# An antibody Fv against the RNA-binding domain of Rho

Our target, the RNA-binding domain of transcription termination factor Rho from Salmonella typhi: DIFGDGVLEILQDGFGFLRSADSSYLAGPDDIYVSPSQIRRFNLRTGDTISGKIRPPKEGERYFALLKVNEVNYDK

Our starting antibody Fv: VH: QVQLVQSGAEVKKPGASVKVSCKASGYTFTRGDMNWVRQAPGQGLEWMGWIDPEDGETNYAQKVQGRVTMTADTSTSTAYMDLRSLRSDDTAVYYCAREAGMSSTYGIDVWGQGTTVTVSS VL: DIVMTQTPLSLSVTPGQPASISCKSSQSVVDNNGNNGLYWYLQKPGQPPQLLIYKASNRFSGVPDRFSGSGSGTDFTLKISRVEAEDVGIYYCMQFVGSPTTFGQGTKVEIK

This is the structural model for those sequences.
């Protein structure tokens, strides 16, 4: 299993990305895609710290994607 | 064109099961939850649950918890709703309805044509 | 569960006249980003529901501008400025913030 974390930024289209401070300072996975469904299910907002299971980009995708939310703001 | 096409009408006896299919086309099936909503004759809309076709995760309305299984087949872009131990008050039109994935500010935006399920003794 | 209460349940309108439908939720339907998770649908006779208004006040693609939504928090209104024959059907509000997703009871709109 692959895990990731970051701070959520929700875009005007309704999907979001987890932004990592480590990605800003080091070479590594960039932003992690967060679907509109996940944002709704967990009532997420821009600024939330999220960790969970992620997957590599599939064919035609550019980013890792969040599969399963483990913690929101360090709550399970 | 985004389209959801459902299986045909069903007549069932109490205690039986029904499995309704919902074939999606015109969009990436794994992007966005598939919701199921039913409507008893002369009544309003009742949400039954959703399935995430990406990973198969589900969330069911408490009223049908334990009797319903929602599945998705990504190779055929088809969602299924299996309702077991049918009762006469399960008589309804069953709709699949998608939550738009990309650019999804619209919530539930496309509905199937509906599948009538009649449960009678 | 968030209970959605529509009034009136039935409305008979002279063609060309306005109509107004209220939807009240038992608790706030504002999400953590400040959006109203409130949606309006029309179900024409013999058809599935169709989306009219998303996030309380935004018309969905192809919806005529005679339809408008307003309100916030717990009190929402759908207005039809000039009712036409094609507007006949049952209107539902839906909240999409709480689990389970819930609908109002419906408002039947008829032409007089």
């Amino acid at each position: 299993d692959i895990f990731g974390d970051g701070v959520l930024e929700i875009l005007q289209d309704g999907f979001g990305f987890l932004r990592s401070a480590d990605s800003s300072y080091l070479a590594g996975p960039d932003d992690i895609y967060v679907s509109p469904s996940q944002i709704r299910r967990f009532n997420l907002r821009t600024g939330d710290t999220i960790s969970g299971k992620i997957r590599p980009p599939k064919e035609g995708e550019r980013y890792f994607a969040l599969l399963k939310v483990n913690e929101v703001n360090y709550d399970k | 064109q985004v389209q959801l096409v459902q299986s045909g009408a069903e007549v069932k006896k109490p205690g039986a099961s029904v499995k309704v299919s919902c074939k999606a086309s015109g969009y990436t099936f794994t992007r966005g939850d598939m919701n199921w909503v039913r409507q008893a004759p002369g009544q309003g809309l009742e949400w039954m649950g959703w399935i995430d076709p990406e990973d198969g995760e589900t969330n069911y309305a408490q009223k049908v918890q334990g009797r319903v299984t929602m599945t998705a087949d990504t190779s055929t872009s088809t969602a299924y709703m299996d309702l077991r131990s049918l009762r006469s008050d399960d008589t309804a039109v069953y709709y699949c309805a998608r939550e738009a994935g990309m650019s999804s500010t619209y919530g539930i935006d496309v509905w199937g044509q509906g599948t009538t399920v009649t449960v009678s003794s | 569960d968030i209970v959605m209460t529509q009034t009136p349940l039935s409305l008979s309108v002279t063609p060309g006249q306005p109509a107004s439908i209220s939807c009240k939720s038992s608790q706030s339907v504002v999400d953590n980003n400040g959006n109203n998770g409130l949606y309006w649908y029309l179900q024409k006779p013999g058809q599935p529901p169709q989306l009219l208004i998303y996030k309380a006040s935004n018309r969905f693609s192809g919806v005529p501008d005679r339809f408008s939504g307003s309100g916030s928090g717990t009190d929402f209104t759908l207005k039809i400025s000039r009712v036409e024959a094609e507007d006949v059907g049952i209107y539902y509000c839906m909240q999409f913030v709480g689990s389970p997703t819930t609908f109002g009871q419906g408002t039947k709109v008829e032409i007089k």

The site centers on a target helix carrying S37, R40 and R41. In the antibody, H: and L: mark the heavy and light chains, each numbered sequentially; target residues have no prefix. H:D33, H:D52 and H:E99 form salt bridges with the helix's arginines, while H:W50 and L:F96 lie against them. All the structures and binding outcomes we discuss are computed, not measured.

## The heavy-chain loops and the basic strands

Round 1 combines H:E54D and H:S104N, and this variant is likely to bind about as well as the start. H:E54 originally pairs with R55 and K58, and H:S104 rests on P36. The variant cannot be placed reliably, so we cannot say whether those contacts survive. The start remains the running best.

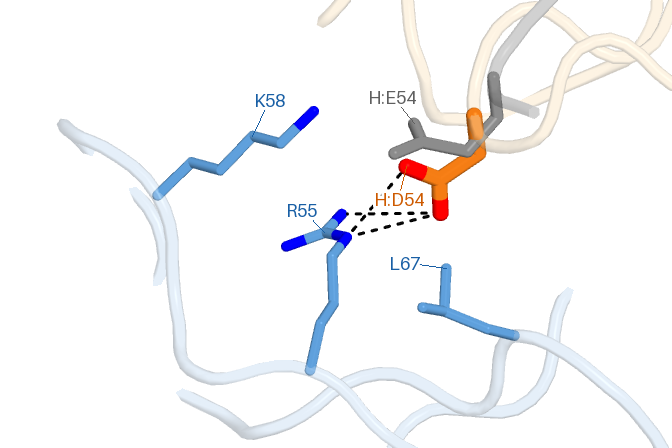
H:E54D near R55, K58 and L67, with the old side chain gray, the new one orange and target residues blue. These views use one predicted model apiece and draw its polar contacts as dashes; some don't hold up in repeat predictions, and the text doesn't count them.

With H:D55S and H:S104N in round 2, the predicted association seems to deteriorate. We remove a charge that grazes L67 and enlarge the serine beside P36. With the new binding arrangement uncertain, the contacts offer no explanation.

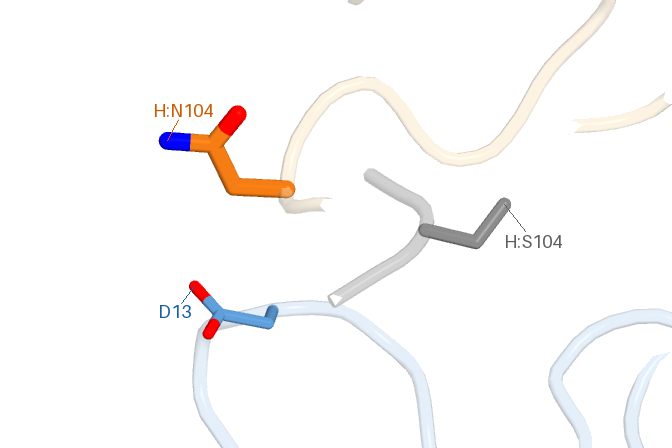
H:S104N near D13, with the old binder overlaid on the new pose.

When H:E99A and H:T105H are modeled in round 3, the complex is destabilized. H:T105 only skims Q12 through G14, but H:E99 forms a salt bridge with R40, which alanine cannot do. That is a plausible cost, although the variant's placement is unsure.

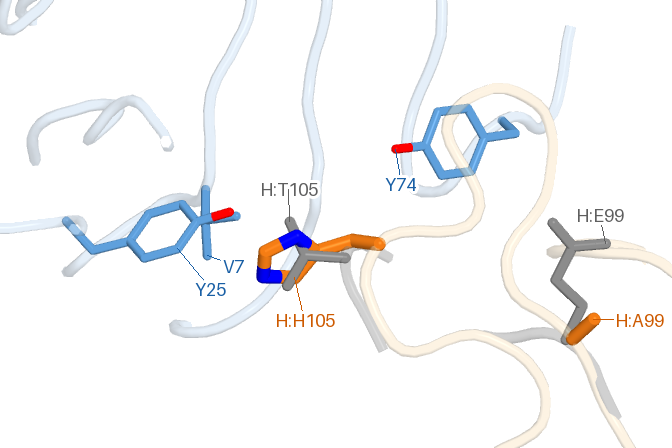
H:T105H and H:E99A with V7, Y25 and Y74, the old binder overlaid on the new pose.

Round 4 pairs H:E54D with L:S99D: predicted binding improves slightly over the running best. The shorter acid keeps its salt bridges to R55 and K58 and lies against R55 in place of L67. Elsewhere, H:R31 settles against Y33. L:D99, like the serine before it, has no consistent contact, though its charge may suit this basic site. We carry both changes forward.

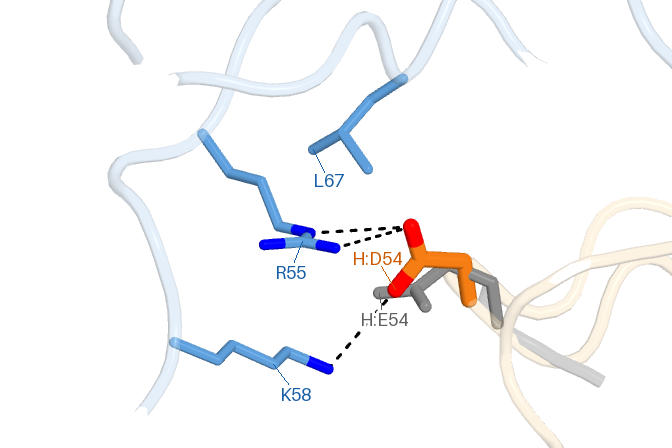
H:E54D beside R55, K58 and L67.

## Around the arginine helix

With H:D54E, H:S103T, L:N32G and L:F96L in round 5, the binder is expected to hold the target far less firmly. In the running best, L:N32 hydrogen-bonds to N43 and sits against N43 and R45, while L:F96 covers R40. Losing the amide and the ring may weaken that grip, but no dependable structure confirms it.

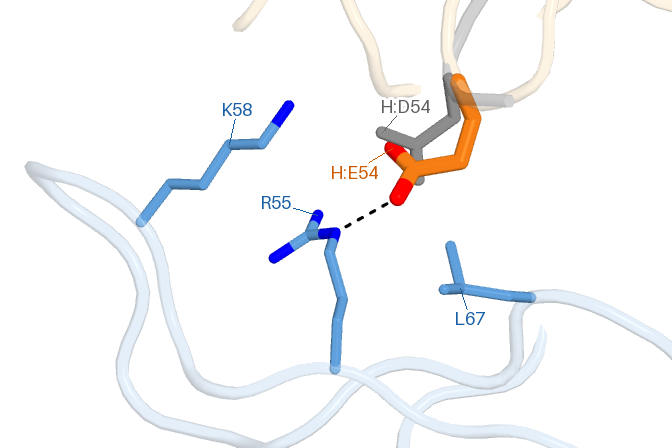
H:D54E beside R55, K58 and L67.

The computed verdict on round 6, H:D52E with L:N33Y, is sharply reduced binding. H:D52 pairs with R41, and L:N33 hydrogen-bonds to the backbone of L44. The new geometry is unresolved, but such bonds depend on reach, so a longer acid or a bulky ring may fit poorly.

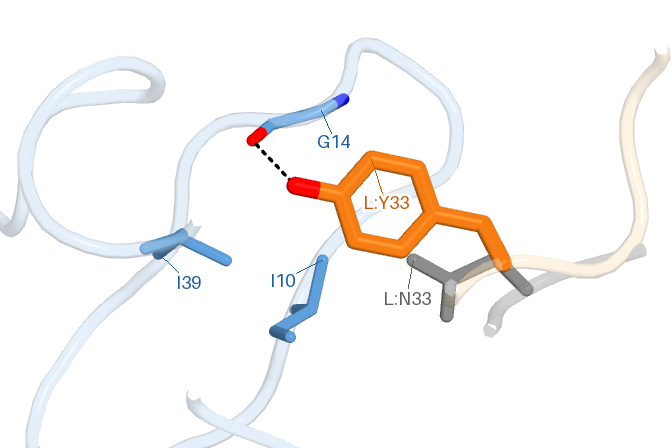
L:N33Y with I10, G14 and I39, the old binder overlaid on the new pose.

The round 7 variant, with H:T30Q, H:W50Y, H:D54W and H:E99W, is likely to bind far less avidly than the running best. Tryptophans replace the acids facing R55, K58 and R40, and the ring against R41 shrinks. Lost charge pairing is a reasonable suspect, though we have no trustworthy pose to inspect.

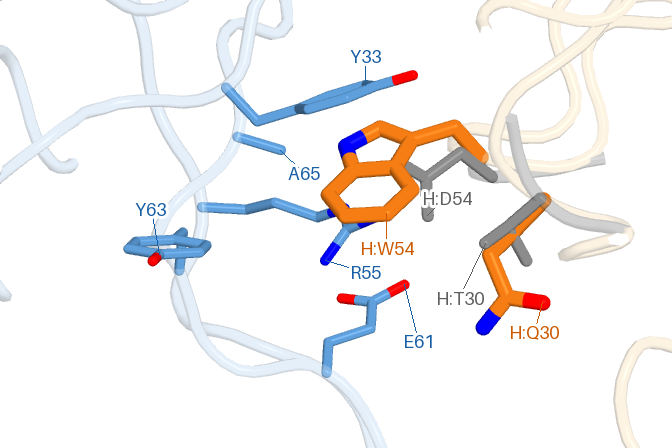
H:D54W and H:T30Q near Y33, R55 and E61, with the old binder overlaid on the new pose.

## CDR-H3 and the neighboring loops

With H:G101D and H:T105L in round 8, the modeled association seems to improve. The backbone hydrogen bond from H:G101 to Y33 gives way to glancing contact with Y33 and P36. H:L105 brushes Q12 and D13, much as the threonine brushed D13. These contacts do not explain the gain, but both changes join the running best.

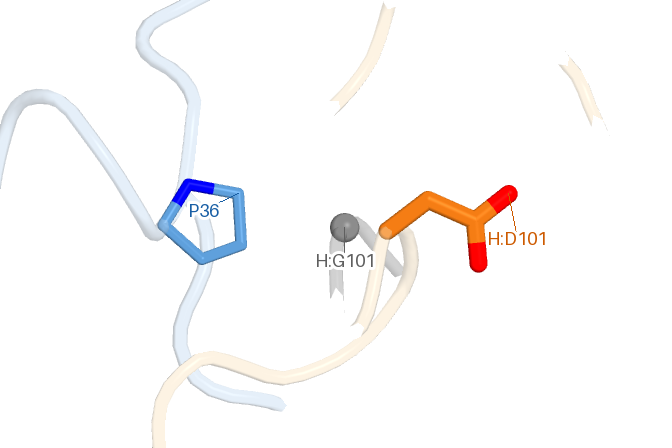
H:G101D beside P36.

When H:D33Y and L:F96E are modeled in round 9, the complex is greatly destabilized. H:D33 engages S37 and bridges to R40 and R41, and L:F96 gives R40 a flat surface to lie on. No clear pose emerges; apparently a new acid on the light chain cannot make up for what is removed.

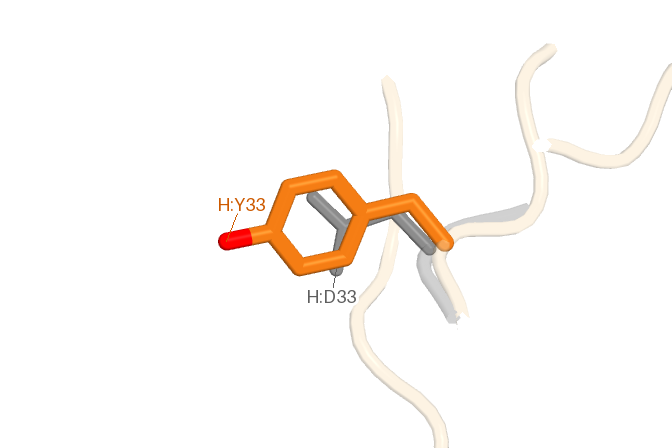
H:D33Y, with the old binder overlaid on the new pose and no target residue close enough to draw.

Round 10 brings H:D52E, H:A100M, H:D101A and L:N33E: predicted binding deteriorates steeply versus the running best. H:A100 and H:D101 only graze the target, whereas H:D52 holds R41 and L:N33 bonds to the backbones of L44 and T46. The pose is uncertain, but the parallel with round 6 suggests that at least one of the latter positions is sensitive.

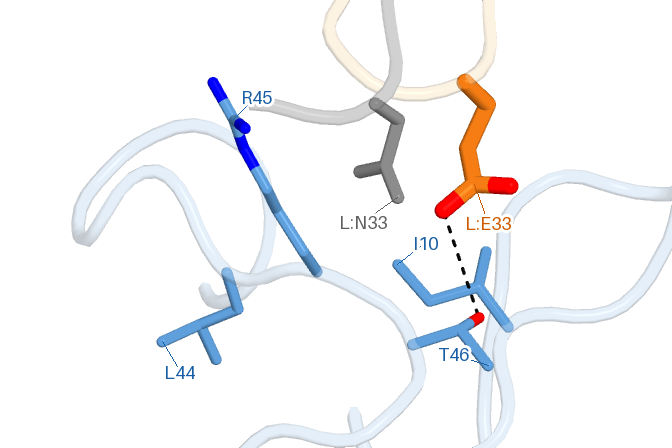
L:N33E among I10, L44, R45 and T46.

With H:S104P and L:F96L in round 11, the binder is predicted to hold the target less firmly. Proline, which has no hydrogen-bond donor, gives up the serine's bond to the G14 backbone and its contact with P36. The leucine still lies against R40, but H:D33 loses its salt bridge to that arginine. The cost may therefore extend beyond the changed residues.

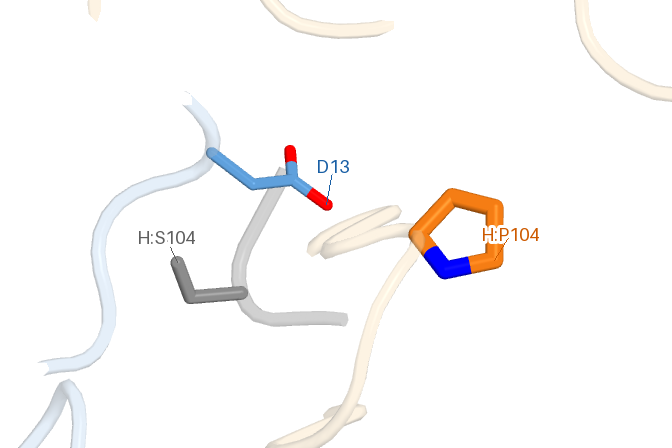
H:S104P near D13, with the old binder overlaid on the new pose.

The computed verdict on round 12, H:W50D with H:E99T, is greatly reduced binding. H:W50 offers R41 a broad ring, and H:E99 bonds to S37 and R40. Aspartate lacks that surface, and threonine lacks the glutamate's reach and charge. Either could matter, and the variant has no settled placement.

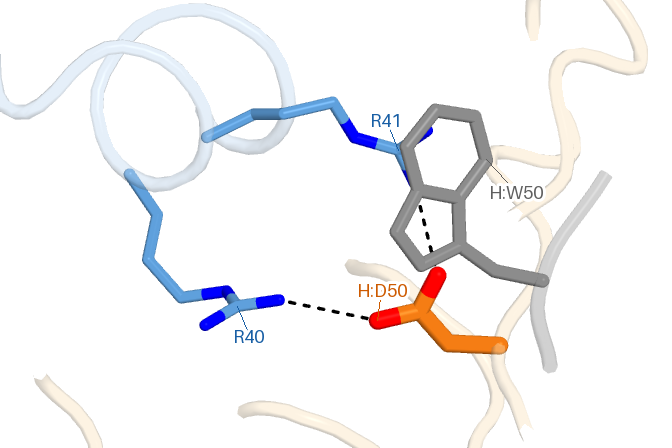
H:W50D beside R40 and R41.

## The rim of the site

The round 13 variant, H:D54E with H:L105V, is likely to bind far less avidly than the running best. H:D54 pairs with R55 and K58, but so did glutamate at the start, and H:L105 hardly reaches Q12 and D13. Without a reliable new structure, so large a loss from such mild changes stays unexplained.

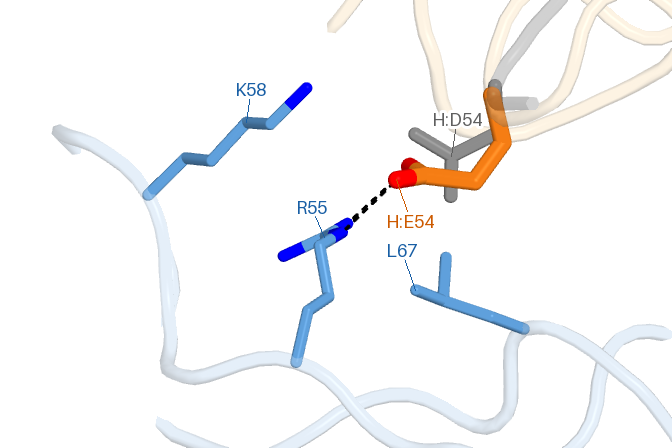
H:D54E with R55, K58 and L67.

With H:R31K and H:L105I in round 14, the predicted association seems to deteriorate severely. H:R31 lies against Y33 and forms a salt bridge with E61. Lysine keeps the charge but lacks the flat guanidinium group, which may matter beside a ring. The pose is doubtful, however, and replacing H:L105 could also contribute.

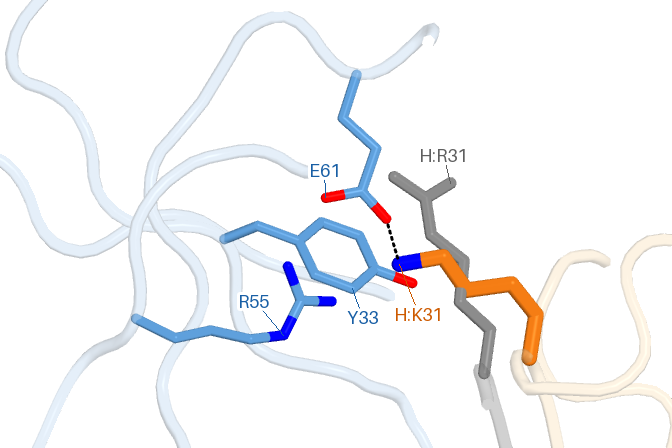
H:R31K near Y33, R55 and E61.

When H:D101G, H:L105G, L:N32S and L:F96I are modeled in round 15, the complex is strongly destabilized. The light-chain changes shrink the residues holding N43, R45 and R40, and the glycines may loosen CDR-H3. We get no convincing pose and cannot separate these effects.

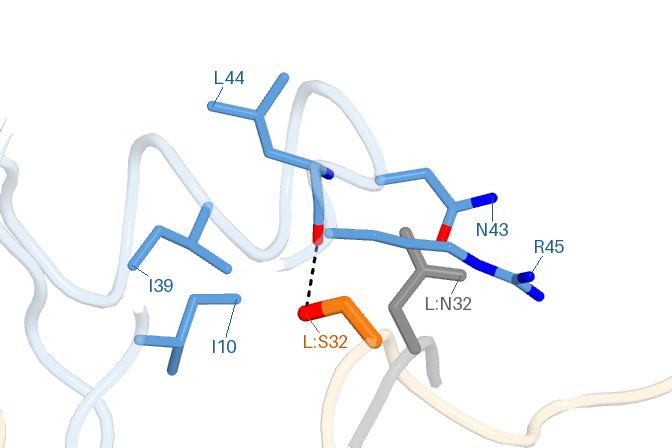
L:N32S near N43, L44 and R45, with the old binder overlaid on the new pose.

## The surface from Q12 to F15

Round 16 combines H:D55S, H:S104N, L:G37A and L:V97L: predicted binding improves greatly over the running best. H:S55 nestles against L67, which the aspartate only grazed. H:N104 trades the serine's contacts with G14 and P36 for a backbone-to-backbone hydrogen bond with D13. H:Y106 takes over that patch and bonds to the G14 backbone. L:L97 brushes R40 and N43, L:A37 has no consistent contact, and L:N33 loses its bond to T46.

We carry all four forward. Recall that the same heavy-chain pair fares worse in round 2, so its effect seems to depend on the light-chain changes, the changes kept since then, or both.

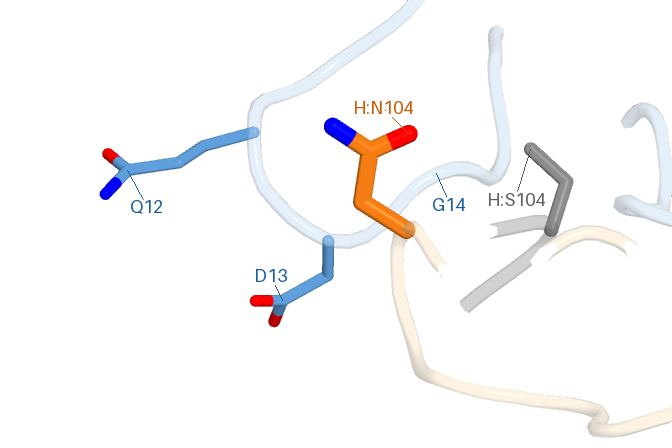
H:S104N near Q12, D13 and G14, with the old binder overlaid on the new pose.

With H:Y106H and L:D31T in round 17, the binder is expected to hold the target less firmly. The tyrosine bonds to G14 and lies across G14, P36 and I39, while histidine makes no lasting contact. L:T31 skims N43 just as the aspartate did, so the lost tyrosine is the likelier cause.

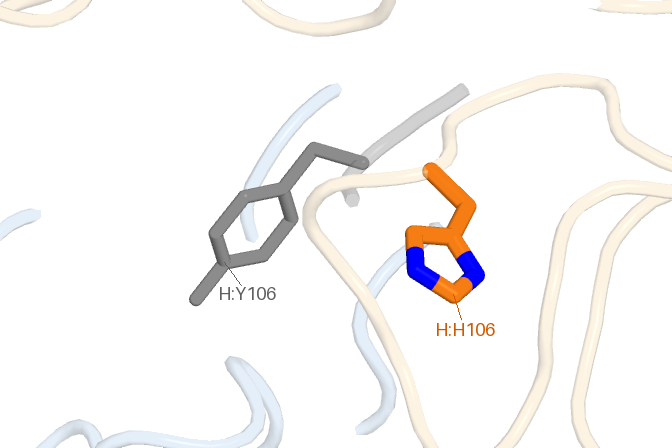
H:Y106H, with the old binder overlaid on the new pose and no target residue near enough to show.

The computed verdict on round 18, H:M102F with H:N104D, is much reduced binding. The flexible methionine rests on F15, whereas the rigid phenylalanine merely grazes D13 and P36. H:D104 loses the backbone bond to D13, perhaps because like charges repel. H:D33 also loses its salt bridge to R40.

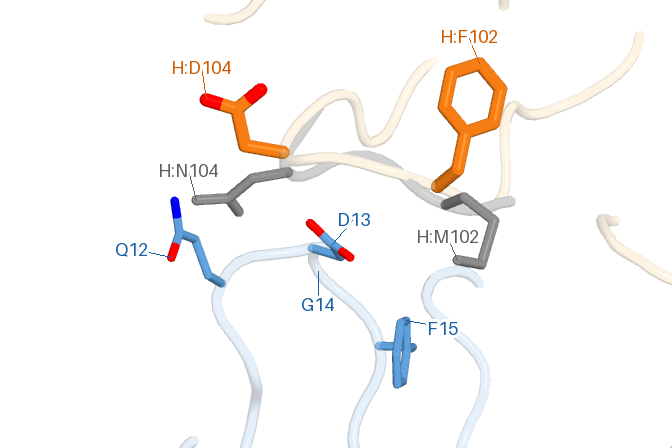
H:M102F and H:N104D near Q12, D13, G14 and F15.

## The whole interface

The best design comes from round 16 and is predicted to bind far better than the start. It carries H:E54D, H:D55S, H:G101D, H:S104N, H:T105L, L:G37A, L:V97L and L:S99D, and its interface is modeled with confidence.

The final sequences: VH: QVQLVQSGAEVKKPGASVKVSCKASGYTFTRGDMNWVRQAPGQGLEWMGWIDPDSGETNYAQKVQGRVTMTADTSTSTAYMDLRSLRSDDTAVYYCAREADMSNLYGIDVWGQGTTVTVSS VL: DIVMTQTPLSLSVTPGQPASISCKSSQSVVDNNGNNALYWYLQKPGQPPQLLIYKASNRFSGVPDRFSGSGSGTDFTLKISRVEAEDVGIYYCMQFLGDPTTFGQGTKVEIK

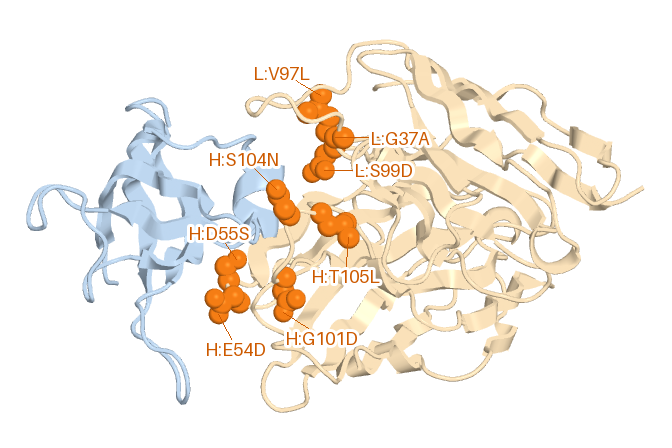
The final complex, with the target pale blue, the binder pale orange and side chains that differ from the start as orange spheres.

So what does this target want? Because the changes come in groups, our reading of any single position is an inference. The predictions favor acids around R40 and R41: H:D33, H:D52 and H:E99, joined in the final model by H:E57 and L:D99. They also favor aromatic faces against those arginines, from H:W50 and L:F96. R55 and K58 take another acid, with H:D54 apparently preferred to glutamate.

Around that charged core, the predictions favor the small amides of L:N32 and L:N33 along N43 to R45, and H:R31 against Y33. In CDR-H3 they favor flexible H:M102 on F15, neutral H:N104 beside D13, and the ring and hydroxyl of H:Y106 at G14, P36 and I39. H:D101 and H:L105 seem worth keeping despite their faint contacts.

The predictions argue against removing the core acids, shrinking the aromatics, resizing the light-chain asparagines or placing an acid beside D13. Even conservative swaps at the rim deserve caution.